# Nanobody substitutions against a Chryseobacterium DUF1801 protein

Target, a DUF1801 domain-containing protein from an unclassified Chryseobacterium: MEQYNPFVDEYIEKSQEFAQPILAHIREVVHEVCPEIEEAIKWKFPTFMYKGKILCSMVSFKAYCSMGFWLHDDMKTIKNLETDVEKTNMFSLGKITKLEDLPSKPLLKKIILEAVELTEMGVKLKKASPSKVEIEVPDYFQKV

Starting nanobody (VHH): EVQLVESGGGLVQAGGSLRLSCVASGIISSDDMLAWYRQPPGNERDWVATIMDDYTKYADSVKGRFTVSRDNAKNTLYLQMNSLEPEDTATYYCWDFLNEIWGQGTLVTVSS

A model of the two together, with the target as the first chain:
């Protein structure tokens, strides 16, 4: 995986005009917080990978953008947001139509950093002693 | 041109169970991101559950009670709803994230 994936460049360029600065901003902040981040395309969406794990994704639809975190259910910073994210949106940060709809840059960095820290905890637990009863799949993502 | 058609809604007593189906006119693959949403009377449409690849994700209000699944051979998405509560009363919609297509909805009414 590459740190800067040309298919993510293409995804941003093909998105709606309102979305381009939003997606570019998210990408910039993710790389600022996590210089080791790698970019992939999963489910046809830009997905940010850290140490072989999915950290977060960004998405552009016809009318709005959003950003989702793999470990959402374990993240305290997301649960403190004032938006109706838990009620109305599978993607953690809700519907974003302009830069002002995103958390402030300092708050967005804090959110991304929490995701990084939780991902590192999951990696360490796997290496030390994987429990057959306590598999380290996030609670809200389950195999079918 | 993909179309989604929900079915299986109806009237059920609190504590009961219901299974919803969503049939797609096109091919559903394992990497399609598909979801169930619901719209309670007089309210906005709320996310319920998502399935993508082998993974599922649920809204907190339905965890442990609802199960999303799919059968790719039948191009069908399912929502198994157990331990239903009056608050689950809503029109239920399936959603295809890639194509940004809604179904027409199926009404579920849970009486006490």
């Amino acid at each position: 995986m590459e740190q800067y994936n040309p298919f993510v460049d293409e995804y941003i360029e093909k998105s709606q005009e309102f979305a381009q600065p939003i997606l570019a901003h998210i990408r910039e902040v993710v790389h600022e917080v996590c210089p080791e981040i790698e970019e992939a395309i999963k489910w046809k969406f830009p997905t940010f990978m850290y140490k072989g794990k999915i950290l977060c994704s960004m998405v552009s639809f016809k009318a709005y953008c959003s950003m989702g975190f793999w470990l959402h259910d374990d993240m305290k910073t997301i649960k403190n947001l004032e938006t109706d994210v838990e009620k109305t949106n599978m993607f953690s940060l809700g519907k974003i139509t302009k830069l002002e709809d995103l958390p402030s840059k300092p708050l967005l960095k804090k959110i991304i950093l929490e995701a990084v820290e939780l991902t590192e905890m999951g990696v360490k637990l796997k290496k030390a002693s994987p429990s057959k009863v306590e598999i380290e799949v996030p609670d809200y993502f389950q195999k079918v | 041109e993909v179309q989604l058609v929900e079915s299986g809604g109806g009237l059920v007593q609190a504590g009961g169970s219901l299974r919803l189906s969503c049939v797609a006119s096109g091919i559903i693959s394992s990497d399609d991101m598909l979801a169930w949403y619901r719209q309670p009377p007089g309210n906005e449409r709320d996310w319920v559950a998502t399935i993508m690849d082998d993974y599922t994700k649920y809204a907190d209000s339905v965890k442990g009670r609802f199960t999303v699944s799919r059968d790719n051979a039948k191009n069908t998405l399912y929502l198994q709803m157990n331990s239903l509560e009056p608050e689950d009363t809503a029109t239920y919609y399936c959603w295809d994230f890639l194509n940004e297509i809604w179904g027409q909805g199926t009404l579920v009414t849970v009486s006490s």

The target site combined hydrophobic residues (Trp43, Phe45, Phe61, Trp70, Met90, Phe91), mostly in loops, with charged ones (Lys44, Lys62, Asp73). Below, target residues are labelled as such, and all others belong to the nanobody. Numbering runs sequentially along each chain.

All structures and binding effects described here were computed, and none was measured. Each mutant was compared with the working design, the best up to that point.

## Gln56 and Trp97

Glutamine in place of Thr56, with tryptophan in place of Phe97, was predicted to weaken binding. Thr56 in CDR2 had hydrogen-bonded to the backbone of target Gln142, while Phe97 in CDR3 lay against target Phe61 and Phe91. The mutant could not be placed reliably, leaving the cause unclear, and was dropped.

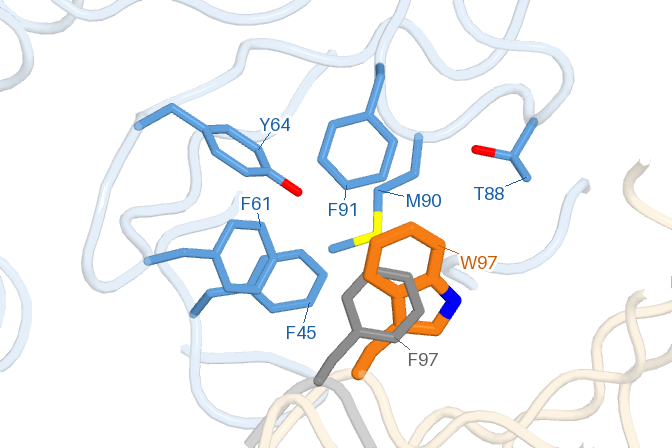
Tryptophan (orange) in place of Phe97 (gray), with target residues including Phe45, Phe61 and Phe91 in blue. Throughout, dashed lines are the polar contacts of just the one model drawn; the text goes by what most predictions agree on, which may be fewer bonds.

## Asn32, Arg57 and Met97

Asparagine in place of Asp32, arginine in place of Lys57 and methionine in place of Phe97 gave a predicted gain. In a shifted pose, position 57 left target Tyr140 and Phe141 to touch target His72 and hydrogen-bond to the backbone of target Met90. The flexible Met97 met target Phe45 and Phe61, and Trp95 gained target Phe61 and Met90. Position 32 had no stable contact before or after. All three substitutions were kept.

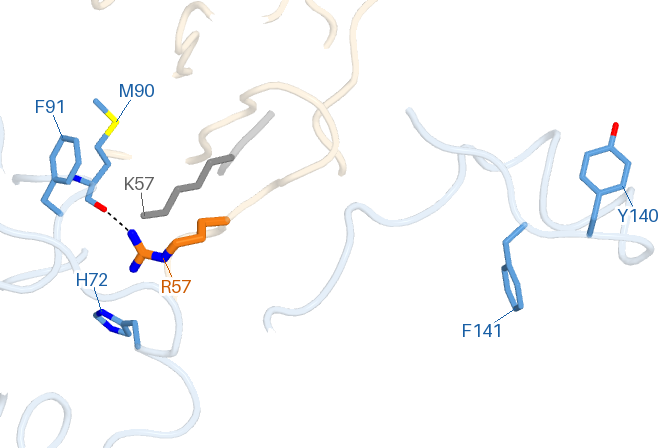
Arginine in place of Lys57, with target His72, Met90, Tyr140 and Phe141.

## Met55 and Lys57

With methionine in place of Tyr55 and lysine in place of Arg57, the mutant was expected to be a weaker binder. Position 55 exchanged target Trp43 and Leu125 for target Trp70. Lys57 only grazed that ring and lacked arginine's hydrogen bond, which may have contributed. Neither was kept.

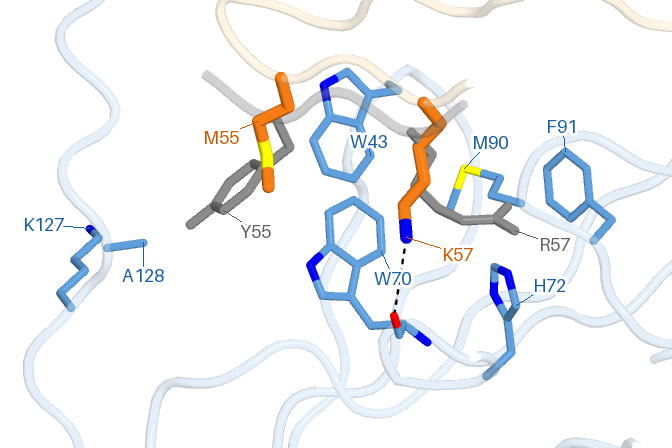
Methionine in place of Tyr55 and lysine in place of Arg57, with target Trp43, Trp70, His72 and Met90.

## Ile56 and Met100

A large predicted loss followed from isoleucine in place of Thr56 and methionine in place of Glu100. Thr56 had touched target Ala128. Glu100 had rested on target Phe61 and hydrogen-bonded to the backbone of target Lys62, a role poorly suited to methionine. No dependable pose emerged to test that explanation, and both were discarded.

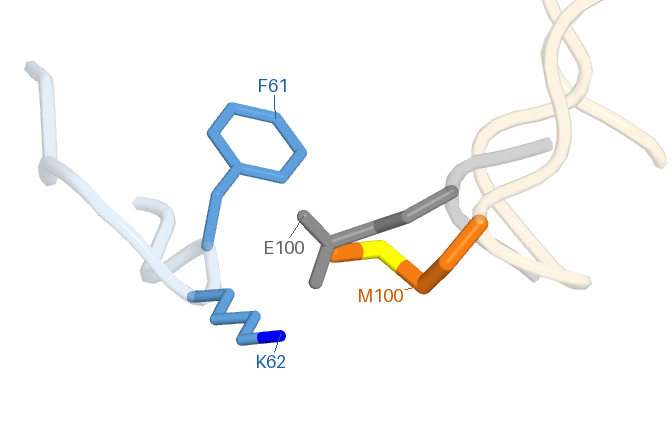
Methionine in place of Glu100, overlaid on the earlier pose beside target Phe61 and Lys62.

## Ser98 and Asp99

Serine in place of Leu98 and aspartate in place of Asn99 were predicted to strengthen binding. Ser98 preserved leucine's contact with target Lys44 and added a hydrogen bond to the backbone of target Trp43. Asp99 formed a salt bridge with target Lys44, where asparagine had lacked a steady partner. Polar groups seemed to suit this charged loop, although the pose also moved. Both entered the working design.

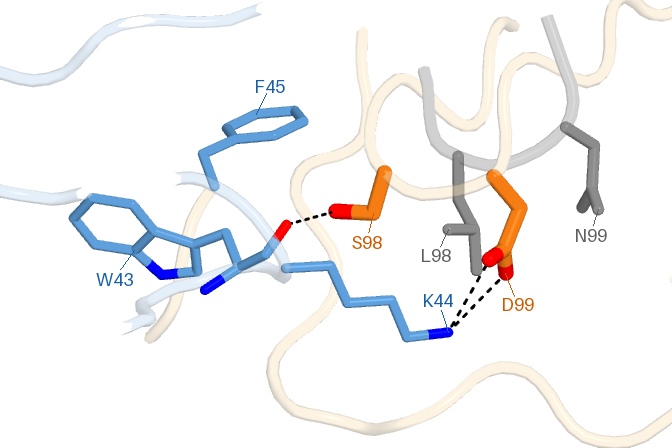
Serine in place of Leu98 and aspartate in place of Asn99, with target Trp43, Lys44 and Phe45.

## Ala52 and Phe95

Together, alanine in place of Met52 and phenylalanine in place of Trp95 were predicted to be beneficial. Position 52 retained target Trp43 but gave up target Trp70 and Met90, while position 95 stayed on target Phe61. The smaller side chains may have let the nanobody resettle, since Arg57 and Lys63 gained salt bridges with target Asp73. Both substitutions were carried forward.

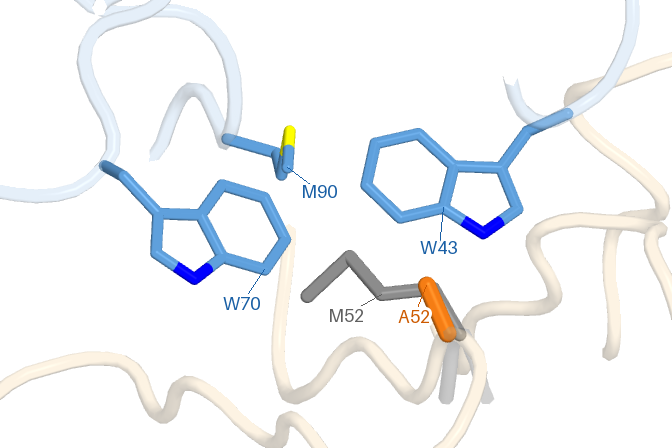
Alanine in place of Met52, with target Trp43, Trp70 and Met90.

## Ala53 and Thr98

Alanine in place of Asp53, with threonine in place of Ser98, was predicted to weaken binding greatly. Ala53 lost aspartate's hydrogen bond and packing with target Trp43, and Phe95 left target Phe61. Thr98 reproduced serine's contacts, making position 53 the likelier cause, though it was not tested alone. Neither was retained.

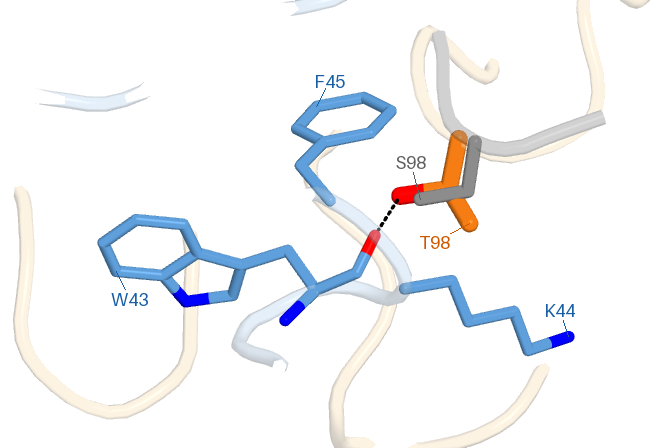
Threonine in place of Ser98, with target Trp43, Lys44 and Phe45.

## Glu55 and Lys57

Glutamate in place of Tyr55 and lysine in place of Arg57 were predicted to be roughly neutral. Position 55 remained against target Trp70. Lys57 lacked arginine's salt bridge to target Asp73, but hydrogen-bonded to the backbone of target Trp70 and touched target Met90, perhaps compensating. The working design was unchanged.

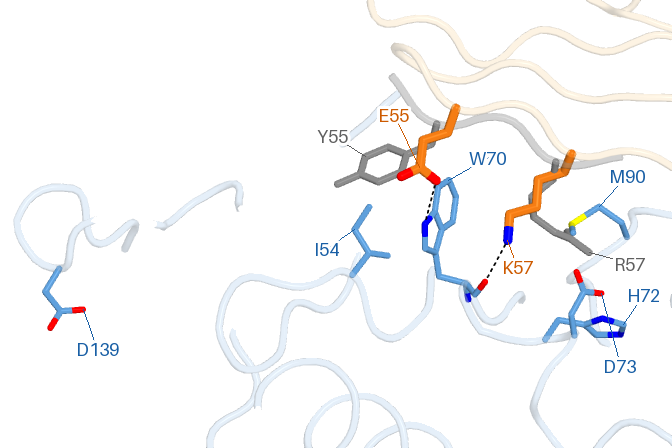
Glutamate in place of Tyr55 and lysine in place of Arg57, with target Trp70, Asp73 and Met90.

## Ile55 and Leu57

Isoleucine in place of Tyr55 and leucine in place of Arg57 left predicted binding about the same. Ile55 added target Trp43 to its contact with target Trp70, and Leu57 leaned on target Trp70 and Asn89. This packing may have offset the loss of arginine's polar bonds. Neither was adopted.

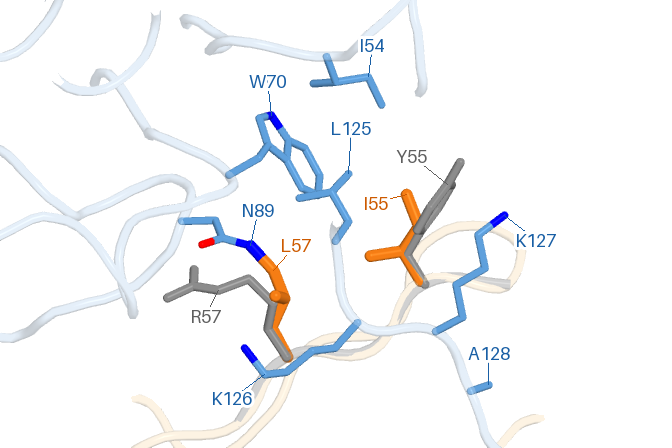
Isoleucine in place of Tyr55 and leucine in place of Arg57, with the earlier nanobody overlaid on the new pose by target Trp70, Asn89 and Leu125.

## Glu54 and Leu55

The mutant with glutamate in place of Asp54 and leucine in place of Tyr55 was expected to be a stronger binder. Where tyrosine had touched only target Trp70, leucine also reached target Trp43 and Leu125. Position 54, previously without a steady partner, formed a backbone-to-backbone hydrogen bond with target Ala128, as did Thr56 with target Lys126. Leucine's hydrophobic fit may have helped align the two backbones. Both substitutions were kept.

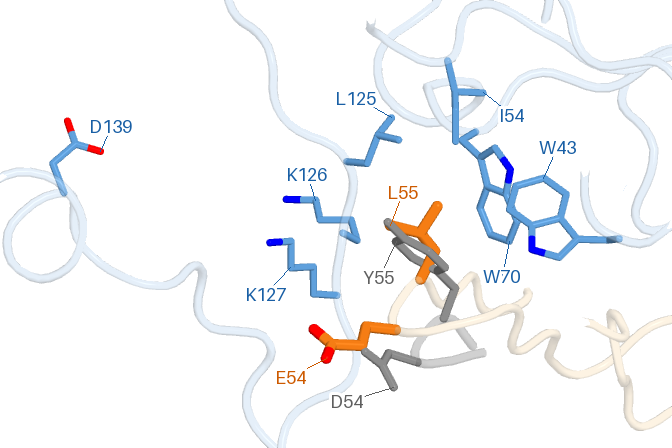
Glutamate in place of Asp54 and leucine in place of Tyr55, with target Trp43, Trp70, Leu125 and Lys126.

## Lys59 and Trp100

Lysine in place of Ala59 and tryptophan in place of Glu100 were predicted to be strongly deleterious. Lys59 made a salt bridge with target Glu86, which alanine had only brushed. However, Trp100 lost glutamate's hydrogen bond to target Lys62, and Met33 and Ala52 came off target Trp70. These losses apparently outweighed the new bridge, and the pair was dropped.

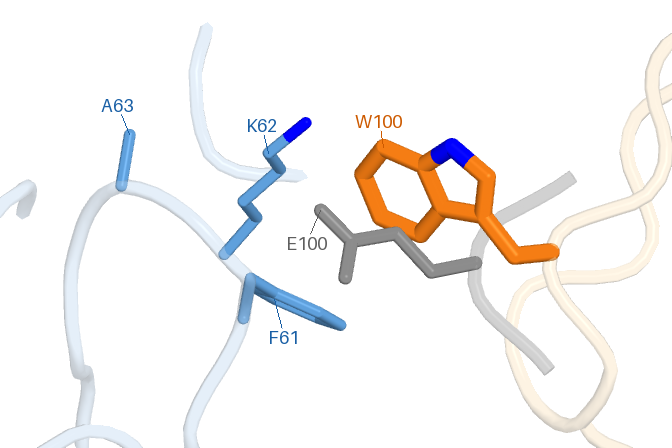
Tryptophan in place of Glu100, with target Phe61, Lys62 and Ala63.

## Met52, Asp54 and Met55

Methionine in place of both Ala52 and Leu55, with aspartate in place of Glu54, produced a predicted loss. Met52 touched the same target tryptophans as alanine, but Met55 traded target Trp43 and Leu125 for target Phe141. The backbone bonds to target Lys126 and Ala128 disappeared, suggesting a poorer CDR2 fit. None was kept.

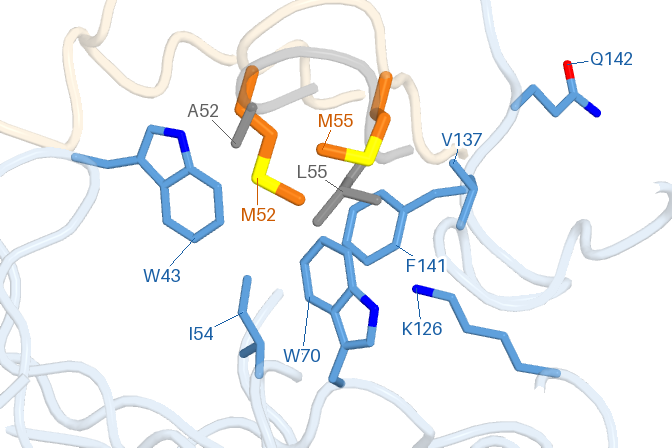
Methionine in place of Ala52 and Leu55, with target Trp43, Trp70 and Phe141.

## Tyr55 and Trp95

With tyrosine in place of Leu55 and tryptophan in place of Phe95, the nanobody was expected to be a much weaker binder. Position 95 still met target Phe61, but Tyr55 kept only target Trp70, and Thr56 lost its bond to target Lys126. The bulkier rings may have displaced CDR2. Both reversions were discarded.

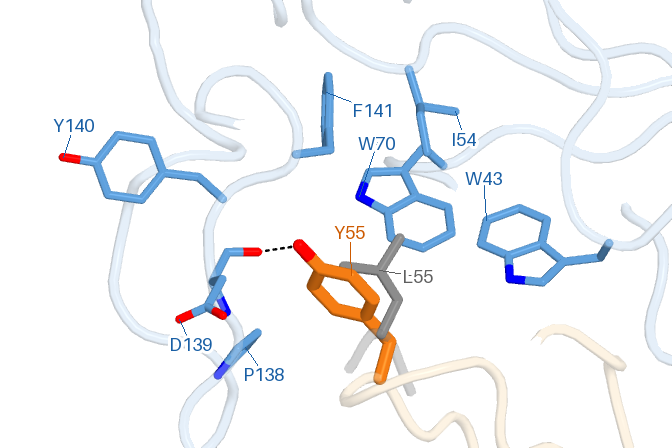
Tyrosine in place of Leu55, with target Trp43, Ile54 and Trp70.

## Arg54 and His100

Arginine in place of Glu54 and histidine in place of Glu100 brought a large predicted loss. Position 54 swapped its backbone bond with target Ala128 for a salt bridge to target Glu136, while His100 kept target Phe61 but lost target Lys62. Both loops seemingly gave up an anchor, and the working design stood.

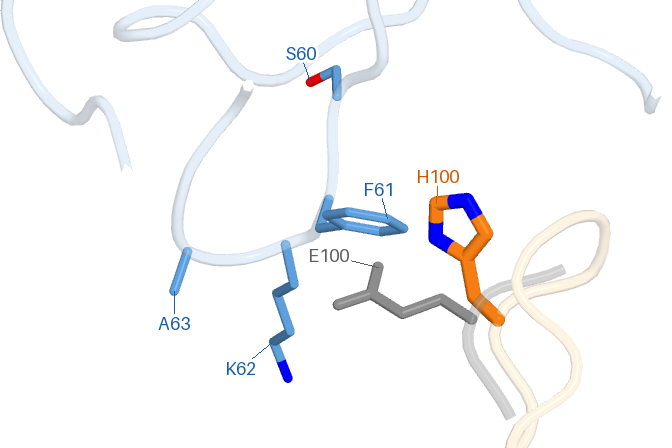
Histidine in place of Glu100, with target Ser60, Phe61 and Lys62.

## Pro53 and Arg100

Proline in place of Asp53 and arginine in place of Glu100 were predicted to weaken binding sharply. Pro53 scarcely reached target Trp43, losing the hydrogen bond. Arg100 left target Phe61 and Lys62, possibly repelled by the lysine, and hydrogen-bonded to target Tyr11 and the backbone of target Ser60. Neither was adopted.

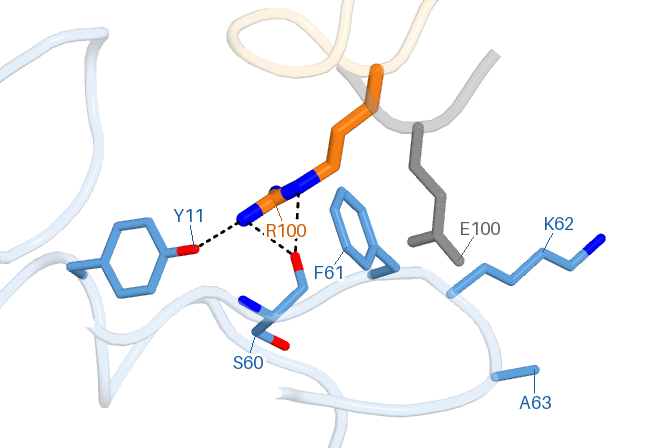
Arginine in place of Glu100, with target Tyr11, Ser60, Phe61 and Lys62.

## The final design

The best design carried Asn32, Ala52, Glu54, Leu55, Arg57, Phe95, Met97, Ser98 and Asp99. It was expected to be a far stronger binder than the start, and its interface was modelled with confidence.

Final sequence: EVQLVESGGGLVQAGGSLRLSCVASGIISSDNMLAWYRQPPGNERDWVATIADELTRYADSVKGRFTVSRDNAKNTLYLQMNSLEPEDTATYYCFDMSDEIWGQGTLVTVSS

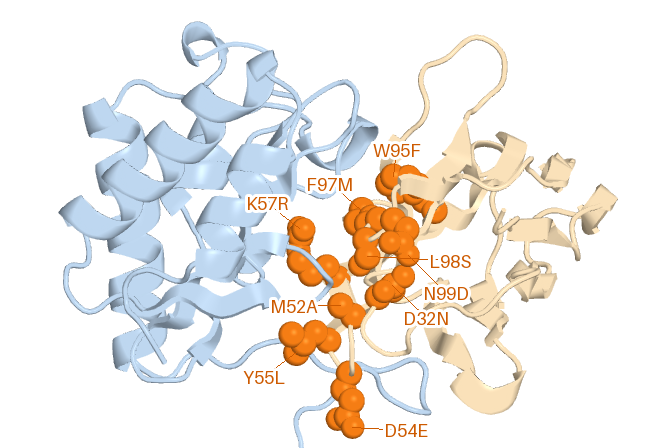
The final complex, with the target pale blue, the nanobody pale orange and substituted side chains as orange spheres.

## What the predictions favored

Because substitutions always came in groups, preferences at single positions remained inferences.

The predictions favored modestly sized hydrophobic side chains against the target's aromatics: Ala52 and Leu55, alongside the unchanged Met33, on target Trp43 and Trp70; Phe95 on target Phe61; and Met97 on target Phe45 and Phe91. They also favored backbone pairing of positions 54 and 56 with target Ala128 and Lys126.

The preferred polar partners were Asp53 and Ser98 for target Trp43, Asp99 for target Lys44, and Glu100 for the backbone of target Lys62. Arg57 paired with target Asp73, but appeared replaceable in some combinations.

The predictions argued against replacing Asp53 or Glu100, since every mutant that did so showed a large computed loss. They also disfavored combinations putting methionine or tyrosine in place of Leu55, and new salt bridges gained at the expense of existing packing and backbone hydrogen bonds.